# Side-chain replacements in a nanobody against SoxY

The target is the thiosulfate oxidation carrier protein SoxY from Methylomonas.

Target sequence: MQRRNFIRHLISLTLIPPFLQPRLAHAAWPSEHFAGGDFASRFEQLFGGQTIIDSPEINITLPDIAENGAVVPITIDSELERIERLYIWVEKNPTPLAAEFELSPEIAVFLTARIKMAESCNVVVIARQGQRLLRNQQWVKVMQGGCGTG

Starting nanobody, numbered sequentially along the chain: EVQLVESGGGLVQPGGSLRLSCAASGVTSSNYIMGWFRQAPGKGREFVATHSVDSYNERTNYADSVKGRFTISRDNAGNSVYLQMNSLRAEDTAVYYCLFVSYTYGPDNEIYEYWGQGTQVTVSS

Predicted structure:
């Protein structure tokens, strides 16, 4: 009995490279959050019953016109304190939640990413500050839709 | 419905100036993007400048190739947009199209997109 346990522990160690499965292999985003579906349903699933406050203090830098929807740059910055999570929603994408980030509350918000936009629509940014949900948004015209959509 | 009427195109020498106008009628939206695109022969439409208004912001944006030379503006009622084009170059030769996009927020938003018929700008000595 003890001898077989040693052999299995060795196999477990060799089959699981714990130092290679850090935060990069661990999804920062729950897979159910990124399920396909319409924006209203997915948004309600995550935030339903919670009060959302419009906050112009969340600064969004997006182009007004995205000539190529496959690669749309976004910068989010804020002087707001104790922001714990950020969500980037693209209302008309087949998977409306484009990104979700866990932030250190001690650090100022500064984030740059590239998102796909299937068509012209609103980009909604949600920030969690303790029990509060804060929102800002910007509508973007897409000239040429993102790759992988019709 | 919304109609866009462009004017102000023409022939000008390099270094000269033109002012394009785009008059929109039937517009009632408070969230919009107005602007200009251009199309040179054998090329696709290229972004020039936008003026946009939404709940929080009023913004202008310019293509790198026109920054410092072109200025977009609108009248106080928001029914017309203007493009002041200074220090014109041969590469500015194109048909200039007015764009108007209005929208409402939300997942079932209404999007109205209109293009003008174009006005020719020719920069030649």
């Amino acid at each position: 009995m003890q001898r077989r346990n040693f052999i299995r522990h060795l196999i477990s160690l060799t089959l699981i490279p714990p130092f290679l499965q850090p935060r990069l292999a661990h999804a920062a985003w729950p897979s159910e959050h990124f399920a396909g579906g319409d924006f209203a349903s997915r948004f309600e699933q995550l935030f339903g019953g919670q009060t959302i406050i419009d906050s112009p203090e969340i600064n969004i830098t997006l182009p007004d016109i995205a000539e190529n929807g496959a690669v749309v740059p976004i910068t989010i910055d804020s002087e707001l304190e104790r922001i714990e999570r950020l969500y980037i929603w693209v209302e008309k994408n087949p998977t409306p939640l484009a990104a979700e980030f866990e932030l250190s509350p001690e650090i100022a918000v500064f984030l740059t990413a590239r998102i796909k936009m299937a068509e012209s629509c609103n980009v909604v940014v949600i920030a969690r500050q303790g029990q509060r949900l804060l929102r800002n948004q910007q509508w973007v015209k897409v000239m040429q839709g993102g790759c992988g959509t019709g | 419905e919304v109609q866009l009427v462009e004017s102000g195109g023409g022939l000008v020498q390099p270094g000269g100036s033109l002012r394009l106008s785009c008059a929109a009628s039937g517009v009632t939206s408070s969230n919009y993007i107005m602007g200009w695109f251009r199309q040179a022969p054998g090329k696709g439409r290229e972004f020039v400048a936008t003026h946009s208004v939404d709940s929080y912001n009023e913004r202008t944006n310019y293509a790198d190739s026109v920054k410092g030379r072109f200025t977009i503006s609108r009248d106080n009622a928001g029914n017309s947009v203007y493009l002041q084009m200074n220090s014109l170059r041969a590469e500015d030769t194109a048909v200039y199209y007015c764009l108007f996009v209005s929208y409402t927020y939300g997942p079932d938003n209404e999007i109205y997109e209109y293009w003008g018929q174009g006005t020719q700008v020719t920069v030649s000595s």

All structures and binding effects described here come from computational prediction, not measurement.

## Ile33Val, Tyr103Phe and Asn109Ser

The predicted effect of combining Ile33Val in CDR1 with Tyr103Phe and Asn109Ser in CDR3 is negative. In the starting binder, Ile33 and Tyr103 rest against target Trp139, while Asn109 grazes target Glu91 and Lys92. The mutant cannot be placed reliably on SoxY, so its contacts offer no explanation. The starting design remains the baseline.

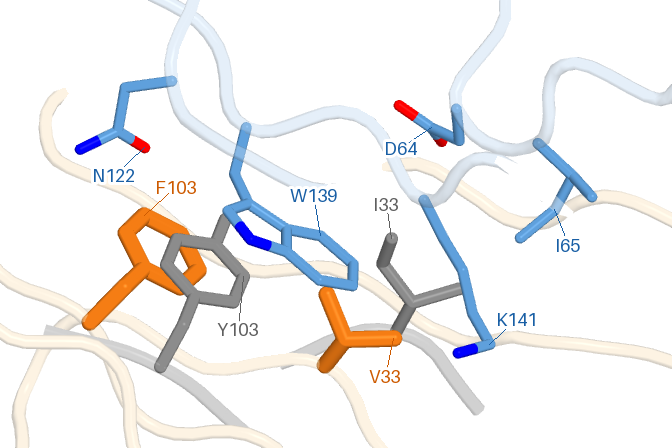
Ile33Val and Tyr103Phe, with old side chains in gray, new ones in orange, and target residues including Trp139 in blue. Each close-up shows one of several predicted models, with close polar atoms joined by dashes; the text goes by what most predictions agree on, which may be fewer bonds.

## Tyr105Phe and Asn109Ser

With Tyr105Phe and Asn109Ser in CDR3, the nanobody is predicted to bind more tightly. Without its hydroxyl, the ring at 105 still lies against target Asn122 and Gln137 and also reaches Gln138. Ser109 has no stable partner, and the backbone of binder Phe47 gains a hydrogen bond to target Glu67. Either replacement could be responsible, and both enter the baseline.

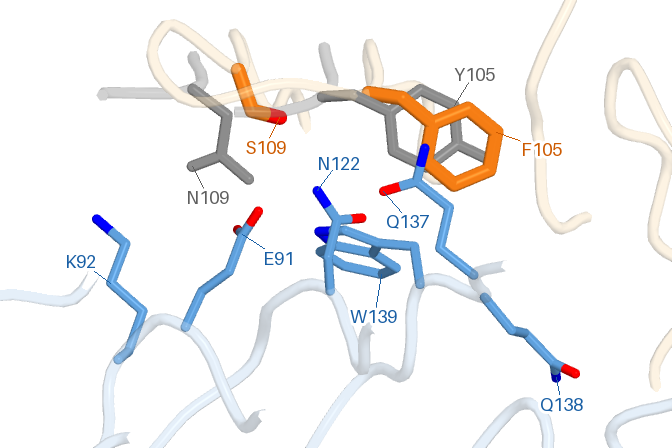
Tyr105Phe and Asn109Ser, with target residues including Glu91, Asn122, Gln137 and Gln138.

## Ile33Met

Ile33Met in CDR1 is expected to reduce affinity. Methionine keeps isoleucine's contacts with target Asp64 and Trp139 and adds Ile65, but binder Phe47 separates from target Glu67 and binder Thr50 loses its hydrogen bond to Asp64. The longer, more flexible chain may fit this space less well, and Ile33 stays.

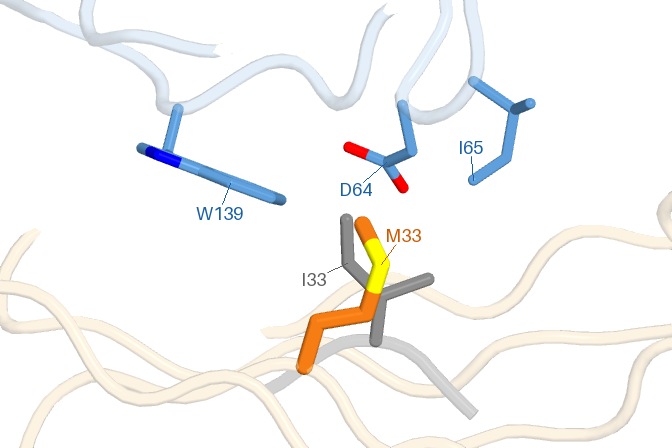
Ile33Met beside target Asp64, Ile65 and Trp139.

## Arg59Tyr

The CDR2 replacement Arg59Tyr is computed to be strongly unfavorable. Arginine forms a salt bridge with target Asp64 and leans against Gln138, whereas the mutant has no dependable modelled position. A neutral ring cannot pair with the carboxylate's charge, which probably explains the loss. Arg59 is retained.

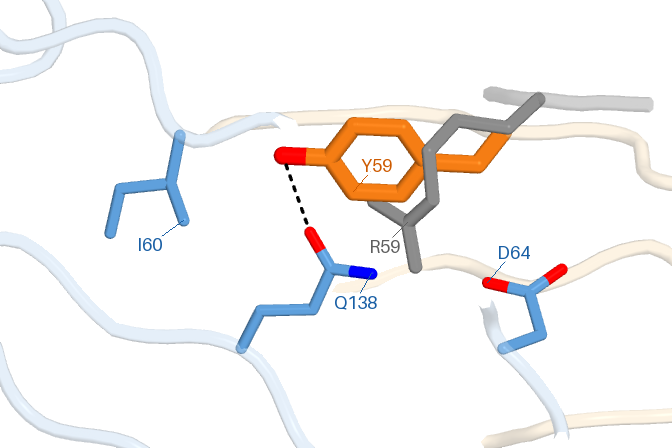
Arg59Tyr with target Ile60, Asp64 and Gln138.

## Ser55Asp, Asn57Ser and Ile111Ser

Together, Ser55Asp and Asn57Ser in CDR2 and Ile111Ser in CDR3 are expected to enhance affinity. Neither CDR2 position holds a lasting target contact before or after, and residue 111 stays against target Trp139.

Elsewhere in CDR3, the Thr104 backbone gains a hydrogen bond to target Asn122, Ser109 gains one to target Glu91, and Pro107 meets target Ala40. Binder Phe47 releases target Glu67, and Thr50 loses its bond to target Asp64. A smaller residue at 111 may let the loop settle closer, although its contribution is not isolated. All three replacements are carried forward.

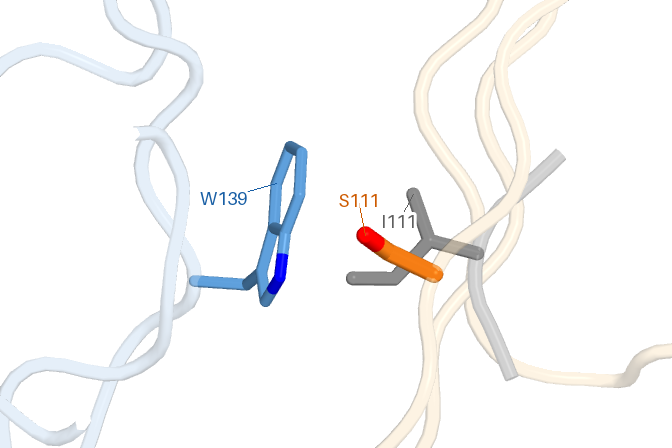
Ile111Ser next to target Trp139.

## Phe105Ile, Ser109Asp and Glu113Asn

The CDR3 mutant carrying Phe105Ile, Ser109Asp and Glu113Asn is predicted to bind much more weakly. Where Phe105 lies against target Asn122 and Gln137, isoleucine only brushes Asn122 and Trp139. Residue 109 trades its hydrogen bond to target Glu91 for a salt bridge with Lys92. Residue 113 exchanges its salt bridge with target Lys141 for a hydrogen bond and packing there, plus contact with Met143.

The whole binder shifts, and its framework loses contacts with target Met143 and Ile65. The cost cannot be assigned to one replacement, and none is kept.

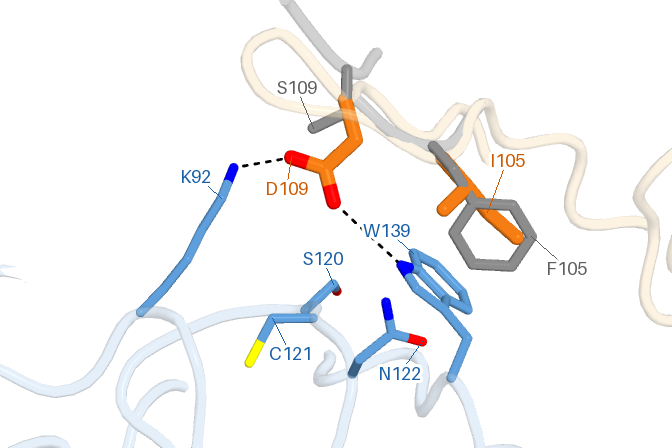
Phe105Ile and Ser109Asp near target Lys92, Asn122 and Trp139, with the old binder superimposed on the new pose.

## Pro107Val

Pro107Val in CDR3 has a positive predicted effect. Proline touches only target Ala40, while valine also covers neighboring Phe39. Its branched hydrocarbon side chain appears to suit this nonpolar helical surface, and removing the proline ring may also relax the loop. Val107 joins the baseline.

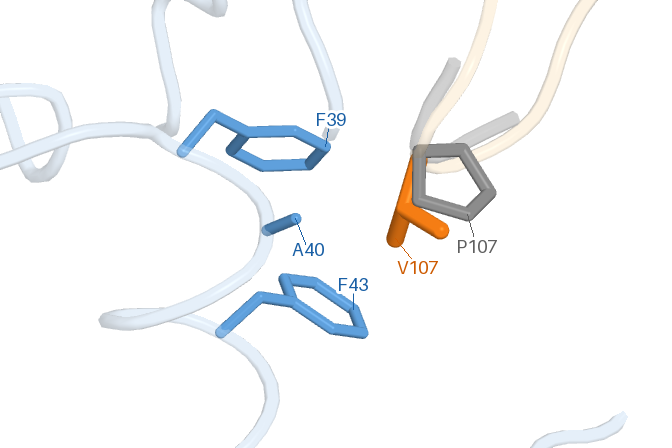
Pro107Val with target Phe39, Ala40 and Phe43.

## Leu99Trp

Near the start of CDR3, Leu99Trp is computed to be favorable. Leucine contacts only target Lys141, but tryptophan spans Ile65, Trp139 and Lys141, and binder Val107 now reaches target Phe43 as well. The broad indole probably fills space that leucine leaves open between the target's loop and strand. Trp99 is adopted.

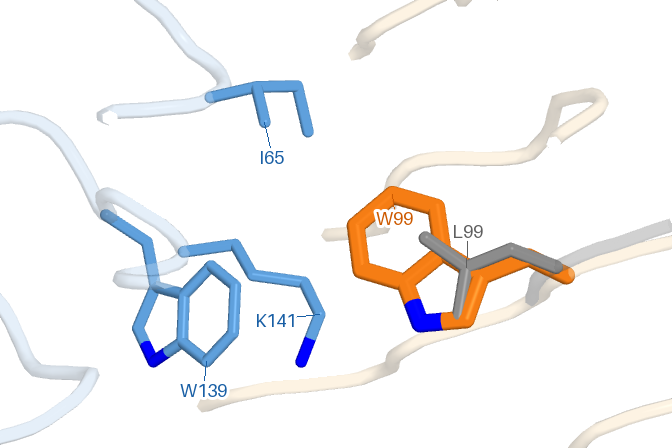
Leu99Trp among target Ile65, Trp139 and Lys141.

## Thr104Leu

Thr104Leu in CDR3 is expected to reduce affinity sharply. The backbone hydrogen bond at this position moves from target Asn122 to Gln137. Despite new contacts with target Pro56 and Trp139, binder Phe37 and Thr50 leave target Ile65, and Ser52 loses its bond to target Asp64. Threonine may support a loop shape that keeps the wider interface aligned, and it stays.

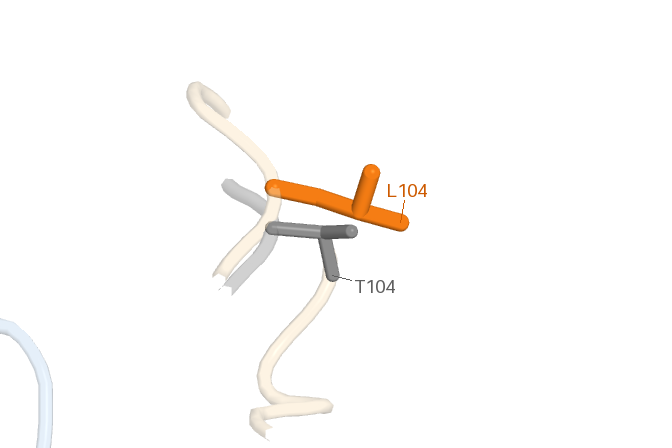
Thr104Leu, with no target residue near enough to be drawn.

## Ser111Arg

The Ser111Arg mutant is predicted to bind more weakly. Both side chains touch target Trp139 from CDR3, so the contacts do not explain the difference. Arginine's bulk or charge may be poorly accommodated, and the baseline keeps serine.

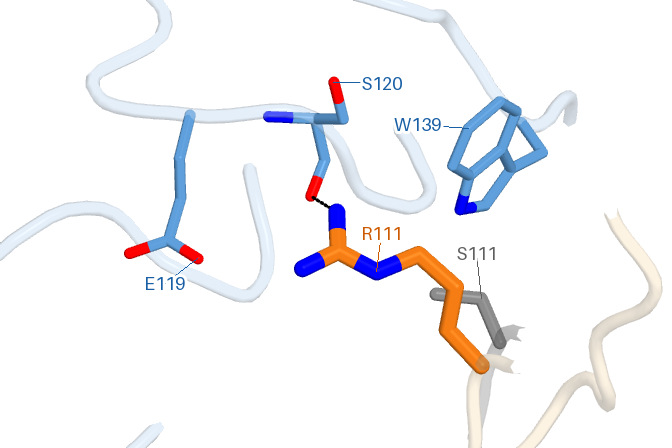
Ser111Arg with target Glu119, Ser120 and Trp139.

## Phe105Trp

For Phe105Trp in CDR3, the predicted effect is negative. The larger ring keeps target Gln137 but leaves Asn122 for target Asp54 and Asn136. Binder Tyr56 loses its hold on Asn136 and Gln137 and touches target Pro56 instead. The two aromatic residues seem to compete for one surface, and Phe105 is retained.

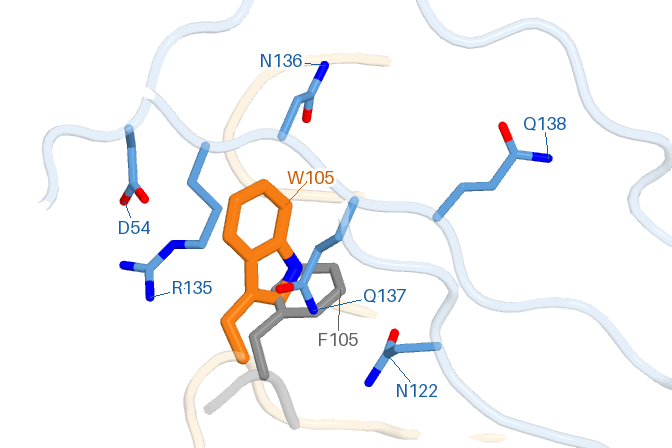
Phe105Trp, with target residues including Asp54, Asn122, Asn136 and Gln137.

## Ser109Arg and Ser111Ala

Pairing Ser109Arg with Ser111Ala in CDR3 is computed to be highly unfavorable. Serine's hydrogen bond to target Glu91 disappears, and Arg109, despite its complementary charge, merely skims Glu91 and Asn122. Ala111 still meets target Trp139. Binder Tyr56 again loses target Asn136 and Gln137, the latter now bonding to the binder's Gly106 backbone. The two effects cannot be separated, and both serines remain.

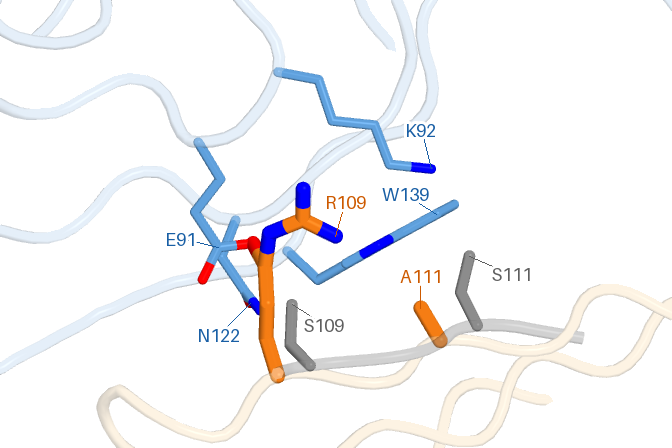
Ser109Arg and Ser111Ala with target Glu91, Lys92, Asn122 and Trp139.

## Asp54Glu and Val107Phe

The binder replacements Asp54Glu in CDR2 and Val107Phe in CDR3 have a strongly negative predicted effect. Binder residue 54 stays marginal, extending its faint contact from target Gln137 to Gln138 and Trp139. Phe107 covers the same helical residues as valine, while binder Tyr56 loses its hydrogen bonds to target Asp54 and Gln137 and its packing against Asn136. Added bulk at either site could displace CDR2, and neither replacement is kept.

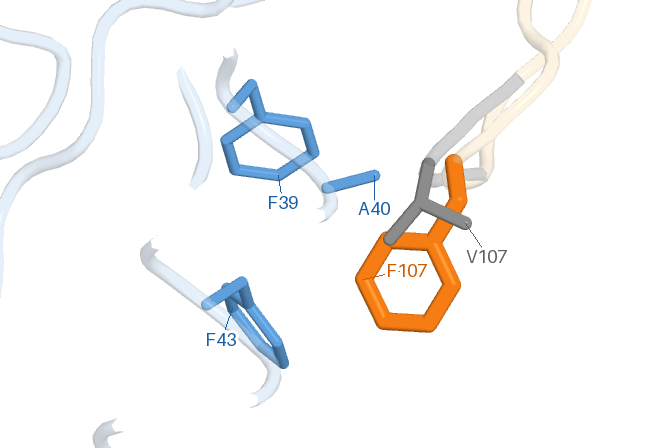
Val107Phe against target Phe39, Ala40 and Phe43.

## Tyr56Gly and Tyr103Leu

With Tyr56Gly in CDR2 and Tyr103Leu in CDR3, the nanobody is predicted to bind far more weakly. Glycine gives up all of tyrosine's packing and hydrogen bonding across target Asp54, Asn136 and Gln137, whereas Leu103 preserves contact with target Trp139. Binder Phe37 and Thr50 also part from target Ile65. Losing Tyr56 is a plausible but unisolated cause, and both tyrosines stay.

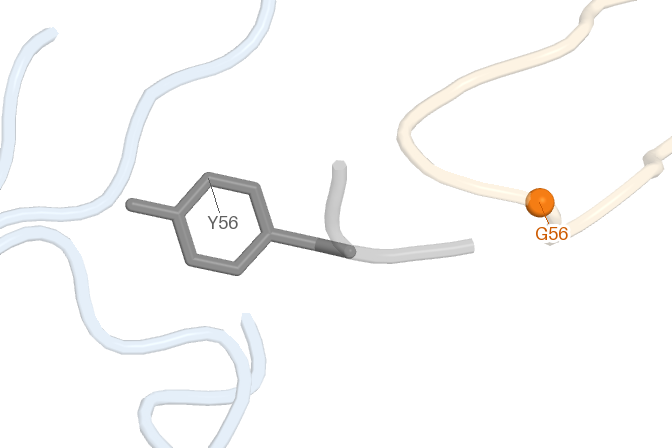
Tyr56Gly, with the old binder superimposed on the new pose and no target residue close enough to show.

## Thr104His

Thr104His in CDR3 is computed to be unfavorable. The backbone hydrogen bond to target Asn122 survives and binder Phe105 gains target Gln138, but Val107 slips off target Phe43. As with leucine, a larger side chain may alter how the loop sits. The baseline keeps Thr104.

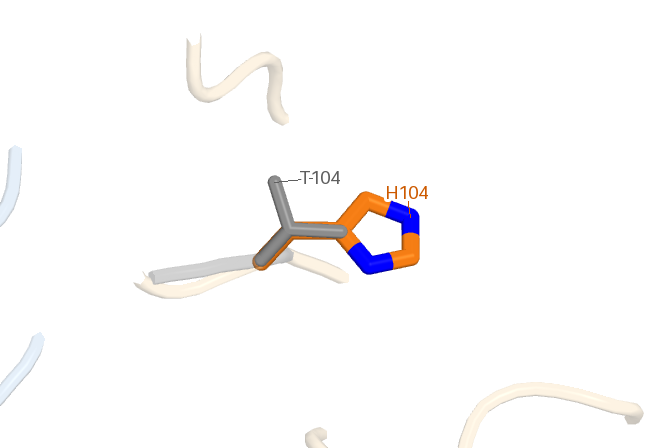
Thr104His, with no target residue within drawing distance.

## Asp108Asn

Asp108Asn in CDR3 is expected to leave affinity essentially unchanged. Aspartate has no consistent target partner and asparagine only grazes target Ala40, suggesting that this charge matters little. The replacement is not adopted.

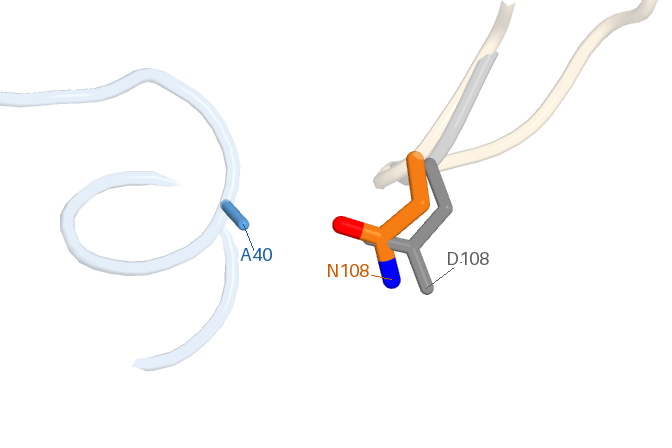
Asp108Asn near target Ala40.

## Final design and interface preferences

The best design carries Ser55Asp, Asn57Ser, Leu99Trp, Tyr105Phe, Pro107Val, Asn109Ser and Ile111Ser. It is predicted to bind much more tightly than the starting nanobody, with a confidently modelled interface.

Final sequence: EVQLVESGGGLVQPGGSLRLSCAASGVTSSNYIMGWFRQAPGKGREFVATHSVDDYSERTNYADSVKGRFTISRDNAGNSVYLQMNSLRAEDTAVYYCWFVSYTFGVDSESYEYWGQGTQVTVSS

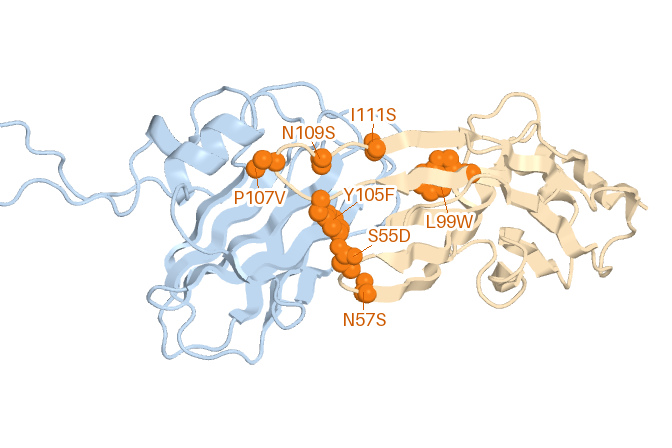
The final complex, with SoxY in pale blue, the nanobody in pale orange, and side chains that differ from the start as orange spheres.

The predictions favor broad nonpolar packing around target Trp139 and Ile65. Binder Ile33, Val101 and Tyr103 cover the former, Phe37, Phe47 and Thr50 cover the latter, and a large aromatic residue, Trp99, bridges both. Compact, hydrophobic Val107 suits the target helix, and Phe105 fits against target Asn122 and Gln137.

Around this core, the favored design places Ser52, Arg59 and Asn61 at target Asp64, and acidic Glu113 at target Lys141. Binder Tyr56 hydrogen-bonds to target Asp54 and Gln137, while the small serines at 109 and 111 meet target Glu91 and Trp139, respectively.

The predictions disfavor exchanging Arg59 for tyrosine and placing longer or bulkier side chains at binder positions 33, 104, 105 and 111. They also argue against gaining a local contact while pulling Tyr56 off the target strand or the framework off target Ile65.